Q: The target is a glyoxalase/bleomycin resistance/extradiol dioxygenase family protein.

Target sequence: MNIAHVALWTRSLDAQVQFWETVFGGRSNDRYVSKNRPGFKSHFITLDDGPTIELMTLPGLPSAPSHPEFVGWAHIAINVGSKAQVDSMAAQAQASGSLLSAPRMTGDGFYEAVIADPDGNRIELVGA

Starting binder: GKTLWERMSPPQQQYLLILFRAAAQSAEEGDDEEADNTIELIEKTTRKNRRLVEAREAREAGQ

A model of the two together, with the target as the first chain:
């Protein structure tokens, strides 16, 4: 078994597509517009490897809770290839105000940082 | 002097450009709700950027 894709809801589908393309170099397919669920739209973002990222929207979606931790899917983790890439991406995120946790070596031996996407979803950047 | 935009760092400007392009695309497609949601993000981000710029400038002045 493998994970085929991970999905997230957004209130700003175009902003999420632009974010994934610009920050992660992802490639988006053409927008899907559902005939069965009025107002549902989605894109799939492809990275170099792993599952695709499904970005989904519906009219009237409420914003995420403001508390930093809540029950549910906490984050996705993306291997960005190296500690240097983690540092570079974290520095860009810090300068733009989207860094949630600075790069550090974890107790279990991973080098990681955490950034926010446009909806405040947590994305963990992991170096080799 | 300088406008807030001119005082922002290049990464702050680049992040806002992502949102500007998205809002323009949503508006062109006639998706008013998505465009409005992206405008809310632009406003929130601009307020955050002002706070970050002012904090940096205060630290530089306070040395």
């Amino acid at each position: 078994m493998n994970i085929a894709h991970v999905a997230l809801w957004t209130r700003s589908l175009d902003a999420q597509v632009q974010f994934w393309e610009t920050v992660f170099g992802g490639r988006s397919n053409d927008r899907y517009v559902s005939k069965n669920r009025p107002g549902f739209k989605s894109h799939f973002i492809t990275l170099d490897d792993g599952p695709t990222i499904e970005l989904m929207t519906l009219p009237g979606l409420p914003s995420a809770p403001s508390h930093p931790e809540f029950v549910g899917w906490a984050h996705i983790a993306i291997n960005v290839g190296s500690k240097a890439q983690v540092d570079s991406m974290a520095a860009q995120a810090q300068a733009s105000g989207s860094l949630l946790s600075a790069p550090r070596m974890t107790g279990d031996g991973f080098y990681e940082a955490v950034i926010a996407d446009p909806d405040g979803n947590r994305i963990e950047l992991v170096g080799a | 002097g300088k406008t807030l935009w001119e005082r922002m760092s290049p990464p702050q400007q680049q992040y806002l450009l992502i949102l500007f392009r998205a809002a323009a695309q949503s508006a062109e497609e006639g998706d008013d709700e998505e465009a409005d949601n992206t405008i809310e993000l632009i406003e929130k981000t601009t307020r955050k950027n002002r706070r970050l710029v002012e904090a940096r400038e205060a630290r530089e002045a306070g040395q």

A: All structures and binding effects here are computational predictions, with no experimental measurement behind them.

Q: What does Glu33Arg do in the binder's second helix?

A: Computed binding goes down. Glu33 rests against target Pro59 and hydrogen-bonds to the backbone of Gly60. Arginine keeps only the proline contact, plausibly because it cannot accept a hydrogen bond as a carboxylate can. Binder Thr38 also loses its bond to target Ser12. The starting design remains the reference.

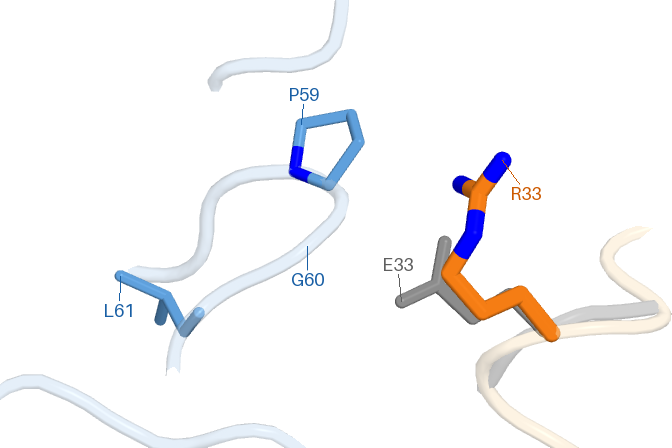
Glu33Arg near target Pro59 and Gly60, with the old side chain gray, the new one orange and target residues blue. The close-ups each come from a single predicted structure, whose polar contacts are dashed; a bond that most other predictions lack is treated as absent in the text.

Q: And Glu29Arg, in the first helix?

A: The modelled interface improves, and this mutant becomes the reference. Glu29 pairs with target Arg31 but sits near the like-charged Asp14. Arginine reverses that, forming a salt bridge with Asp14 while lying against Arg31 despite their shared charge. Binder Glu34 now pairs with Arg31, and binder Gln25 and Ser26 gain hydrogen bonds to target Gln18 and Asp14. Both target charges thus have partners, which probably explains the gain.

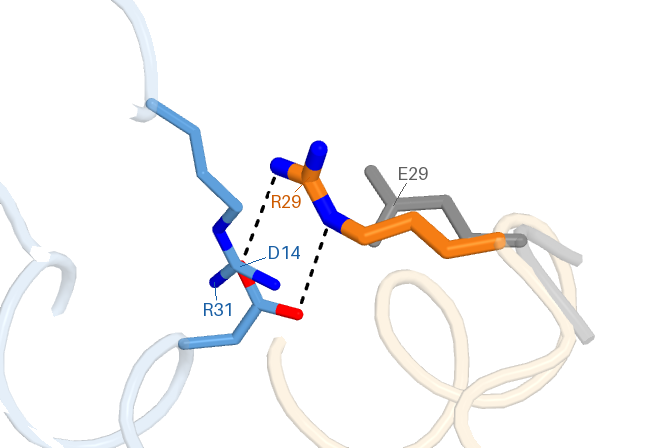
Glu29Arg with target Asp14 and Arg31.

Q: How does Ile18Tyr fare?

A: Computed binding drops sharply, and no reliable pose emerges. Binder Ile18, in the first helix, nestles against a target helix at Gln18 and Thr22. A rigid aromatic ring may be too bulky there.

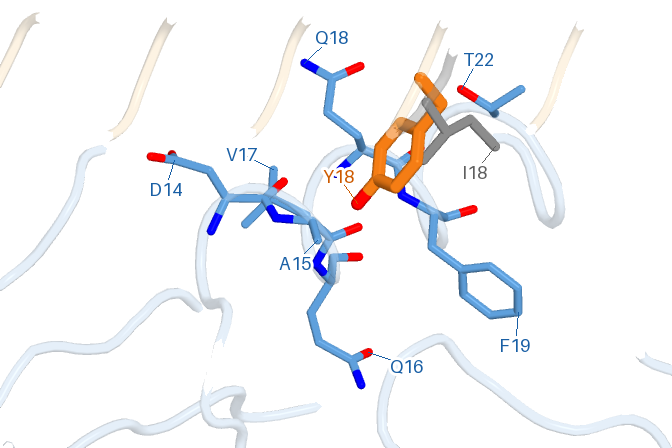
Ile18Tyr laid onto the earlier design's pose, beside target Gln18, Phe19 and Thr22.

Q: What about Glu33His?

A: The modelled interface deteriorates. Histidine keeps neither the contact with target Pro59 nor the bond to Gly60, and finds no lasting substitute. As with arginine, the missing carboxylate is a likely cause.

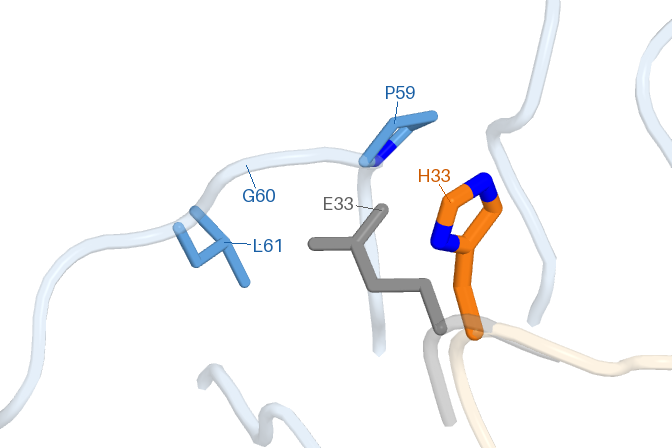
Glu33His near target Pro59 and Gly60.

Q: What happens with Thr38Arg?

A: Computed binding falls steeply. Binder Thr38, in the second helix, hydrogen-bonds to target Ser12, whereas the mutant cannot be placed with confidence. A site suited to a short hydroxyl side chain probably lacks room for arginine.

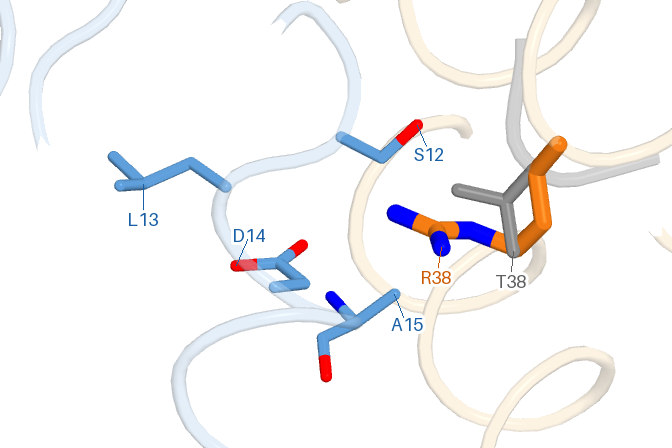
Thr38Arg beside target Ser12, Leu13 and Asp14.

Q: And Gln12Arg/Ser26Asn/Glu33Gln together?

A: The modelled interface deteriorates greatly. In the first helix, Arg12 leans on target Ser96, which glutamine only grazes, and Asn26 keeps a hydrogen bond to target Asp14 but loses the backbone-mediated one. Gln33 lets go of target Pro59 and Gly60. Binder Pro11 and Lys48 also lose their packing against target Gln92 and Gly97. No replacement can be blamed alone, though the loss at 33 echoes the single mutants.

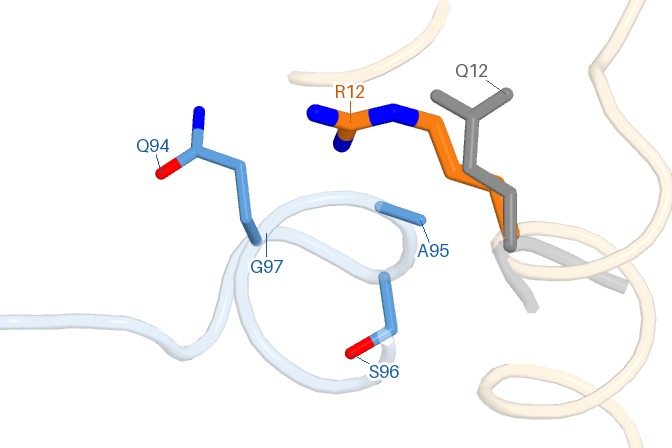
Gln12Arg beside target Ala95, Ser96 and Gly97.

Q: What is the effect of Glu34Phe?

A: Computed binding goes down a long way, with no dependable pose. Binder Glu34, in the second helix, lies against target Ser12 and Leu13, hydrogen-bonds to the backbone of Leu13 and Asp14, and pairs with Arg31. Backbone NH groups near the start of a helix suit a carboxylate, and phenylalanine offers them no such partner.

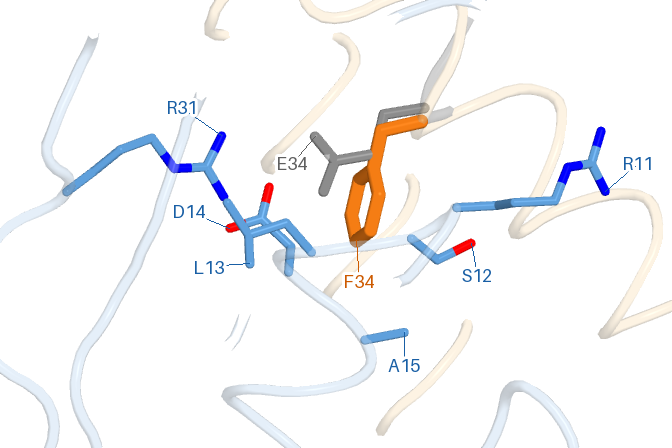
Glu34Phe laid onto the earlier design's pose, near target Ser12, Leu13, Asp14 and Arg31.

Q: How about Gln25Trp/Arg29Tyr/Glu33Ile?

A: The modelled interface deteriorates badly. Trp25 covers target Asp14 and Val17 but gives up the hydrogen bond to Gln18. Tyr29 loses the Asp14 salt bridge, and Ile33 only brushes target Pro59. Binder Glu34 gains contacts with target Ser12 and Asp14 but leaves Arg31, while binder Ser26 loses its backbone bond to Asp14. Together, these greasier side chains seem a poor trade for polar pairings.

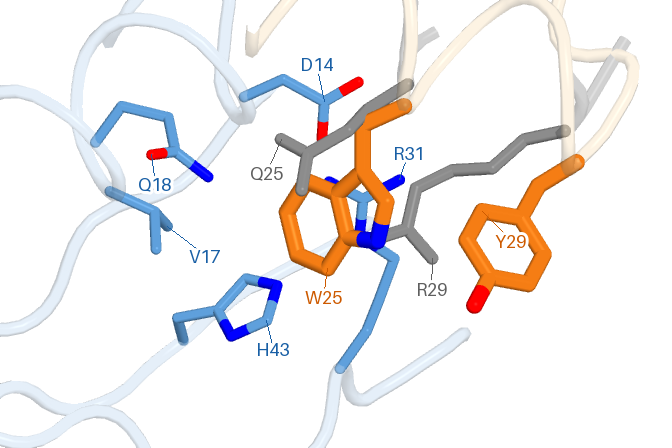
Gln25Trp/Arg29Tyr with target Asp14, Val17, Gln18 and Arg31.

Q: What does Gln14Tyr do in the binder's first helix?

A: Computed binding holds about level, so the reference stays. Glutamine has only a glancing contact with target Gln92, while tyrosine settles against Thr22. Binder Pro11 and Tyr15, however, lose target Gln92 and Phe19, so gains and losses may cancel.

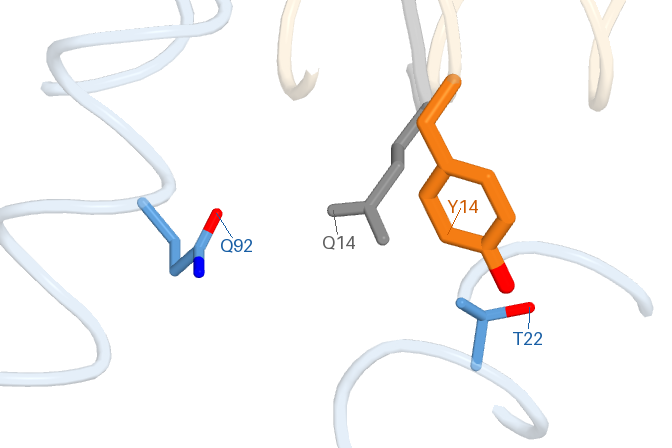
Gln14Tyr with target Thr22 and Gln92.

Q: And Ala22Val/Ser26Ala/Glu34Asp?

A: There is a large drop in computed binding. Val22, in the first helix, still touches target Asp14 but no longer Ala15. Ala26 loses both hydrogen bonds to Asp14. Asp34 loses glutamate's packing, backbone bonds and salt bridge, yet stays near the like-charged Asp14. Farther off, binder Tyr15 leaves target Phe19 and Ser96, Pro11 shifts from target Gln92 to Ser96, and Leu52 meets target Gly97. The weakened network around Asp14 is a plausible shared cause.

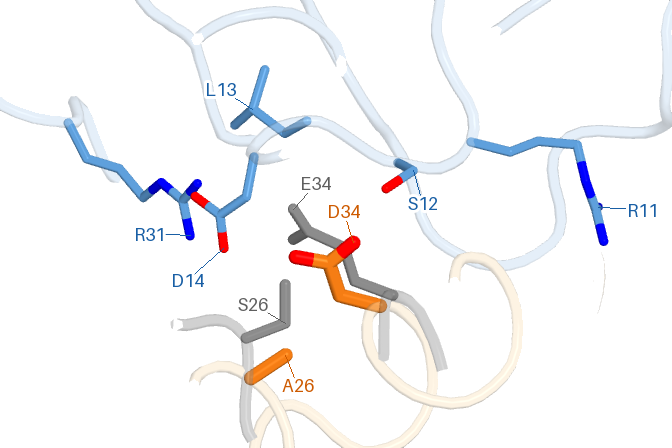
Glu34Asp/Ser26Ala near target Ser12, Leu13, Asp14 and Arg31.

Q: What about Glu34Lys?

A: Computed binding plunges, and the pose becomes uncertain. Lysine might seem a good partner for target Asp14, but it cannot accept backbone hydrogen bonds and would face the positive Arg31. Glutamate's interactions apparently outweigh its proximity to another acid.

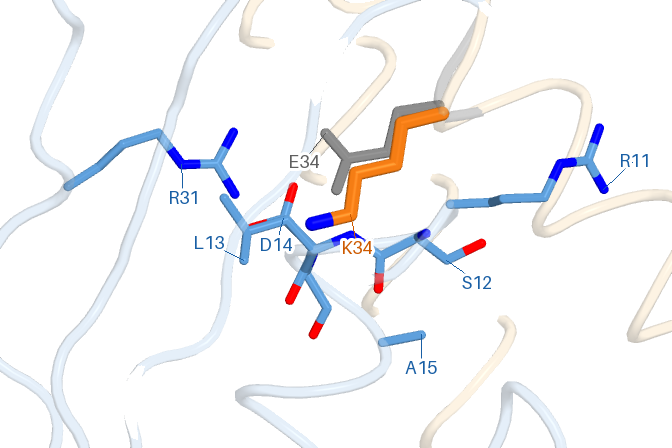
Glu34Lys laid onto the earlier design's pose, near target Leu13, Asp14 and Arg31.

Q: How does Arg29Trp turn out?

A: The modelled interface deteriorates. Tryptophan loses the salt bridge to target Asp14 and the contact with Arg31, settling nowhere else. Binder Asp31, in the loop between helices, and Thr38 also lose their links to target Arg31 and Ser12. This suggests that charge matters more than bulk at 29.

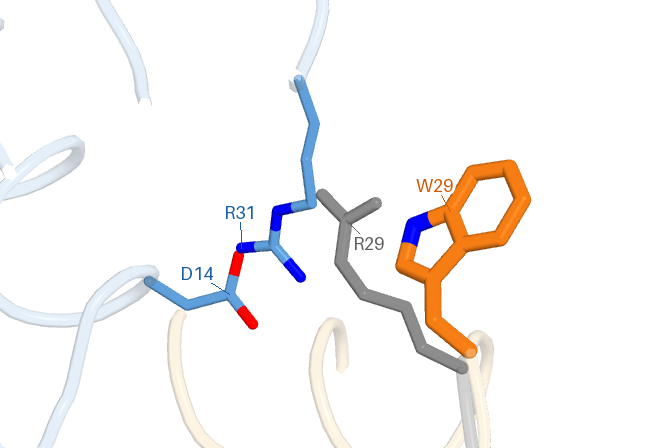
Arg29Trp with target Asp14 and Arg31.

Q: And Gln12Gly?

A: Computed binding goes up, making this the new reference. Glutamine and glycine alike only skim target Ala95 and Ser96, so the contacts do not explain the gain.

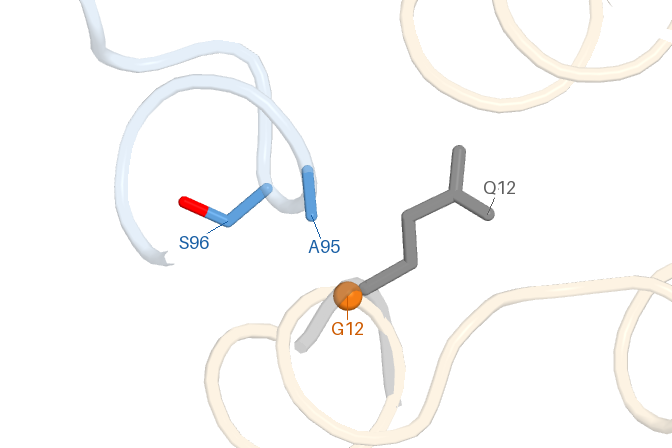
Gln12Gly beside target Ala95 and Ser96.

Q: What comes of Pro11Gln/Gly12Arg/Lys48Leu?

A: The modelled interface deteriorates severely. In the first helix, Gln11 keeps target Ala95 but exchanges Gln92 for Ser96, which Arg12 also presses against. In the second, Leu48 loses lysine's packing and backbone hydrogen bond at target Gly97. Binder Tyr15 leaves target Phe19 too. Both mutants containing Arg12 fare poorly, but neither isolates it.

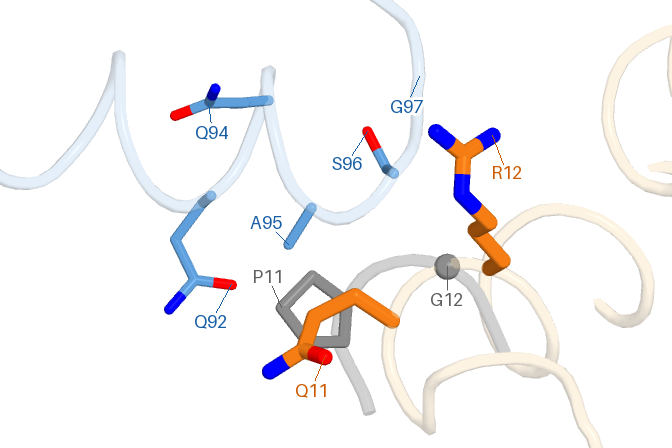
Pro11Gln/Gly12Arg near target Gln92, Ala95 and Ser96.

Q: And Gln25Lys/Glu34Asp/Asn37Asp?

A: Down goes computed binding. Lys25 stays against target Asp14 but loses the bond to Gln18. Asp34 keeps the Arg31 salt bridge without the packing or backbone bonds, perhaps because it is too short. Asp37, in the second helix, still touches target Arg11 but loses asparagine's hydrogen bonds to it, and binder Glu33 loses its bond to target Gly60. Charges that look complementary apparently do not make up for these losses.

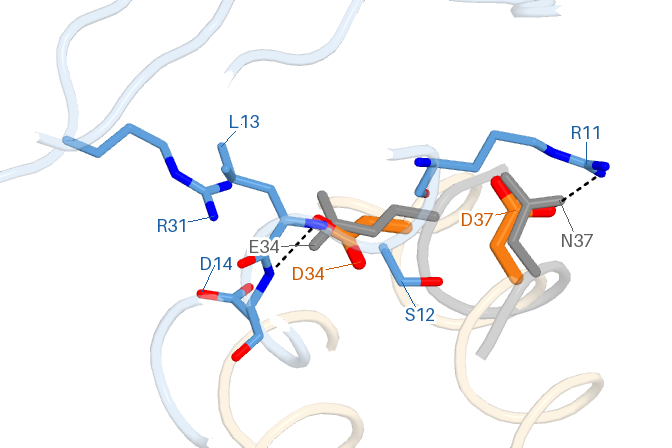
Glu34Asp/Asn37Asp near target Arg11, Leu13, Asp14 and Arg31.

Q: What does Asn49Met do in the second helix?

A: The modelled interface is essentially unchanged in quality, and the reference stays. Methionine rests on target Ser96, where asparagine only brushes Ala95 and Ser96, but binder Tyr15 loses target Phe19, possibly offsetting that contact.

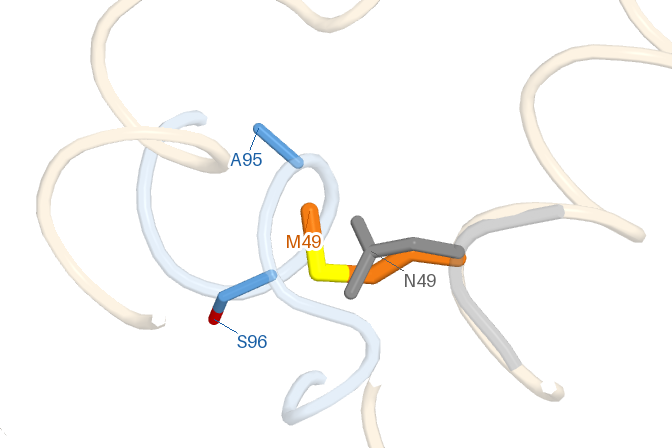
Asn49Met beside target Ala95 and Ser96.

Q: And Ile18Met/Thr45Lys/Asn49Leu?

A: The modelled interface improves, and this mutant becomes the reference. Met18 keeps target Gln18 and trades Thr22 for Phe19. In the second helix, Thr45 has no stable partner, whereas Lys45 hydrogen-bonds to target Ser98 and the backbone of Ser96 and Gly97. Leu49 sits against Ser96. Binder Tyr15 loses target Phe19, and Lys48 loses its bond to target Gly97. Lysine's reach and amino group suit exposed backbone carbonyls, but no mutant separates the three contributions.

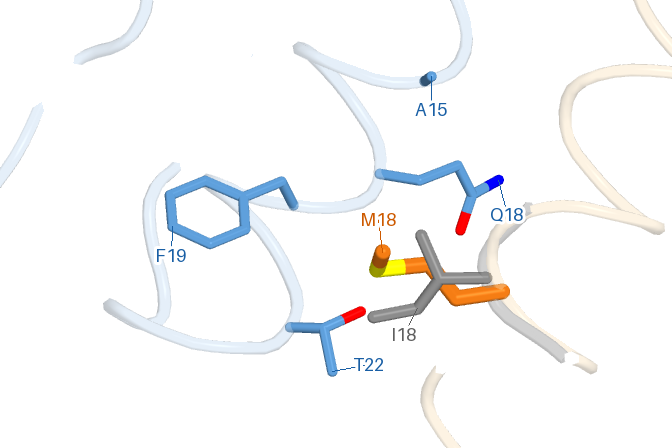
Ile18Met with target Gln18, Phe19 and Thr22.

Q: Which design is best overall?

A: That last mutant, which carries Gln12Gly/Ile18Met/Glu29Arg/Thr45Lys/Asn49Leu relative to the start. Its computed binding is far higher, and its interface is confidently predicted.

Final binder: GKTLWERMSPPGQQYLLMLFRAAAQSAERGDDEEADNTIELIEKKTRKLRRLVEAREAREAGQ

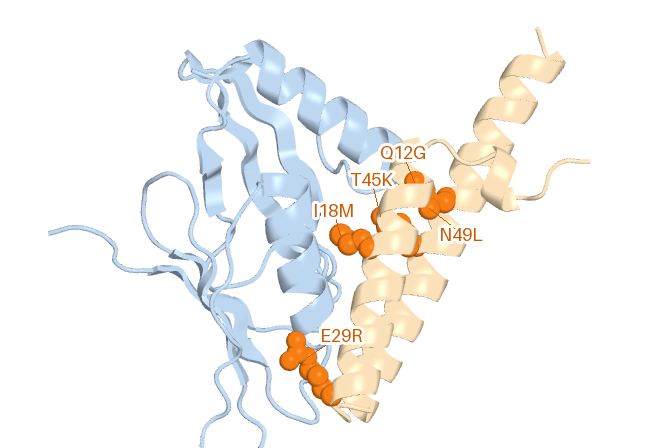
The final complex, with the target pale blue, the binder pale orange and side chains that differ from the start as orange spheres.

Q: What does this target want from a binder?

A: The predictions favor a polar network around target Arg11 to Asp14 and Arg31. Binder Glu34 appears central, with the length and charge to reach both backbone and Arg31. Arg29 and Ser26 engage target Asp14, a small hydroxyl at 38 meets target Ser12, and Glu33 bonds to target Gly60. Binder Gln25, Asp31, Asn37 and Glu40 add further polar links.

They also favor a nonaromatic hydrophobic side chain at binder position 18 against the target helix, and glycine over glutamine at 12. Lys45 and Leu49 suit the target's Ser96 to Ser98 stretch, though the evidence covers them only together with Met18.

They disfavor replacing Glu33 or Glu34, aromatic rings at 18 or 29, and arginine at 38. Extra packing at 14 or 49 alone brings no clear predicted gain, so preserving hydrogen bonds and charge pairs appears to matter more than adding bulk.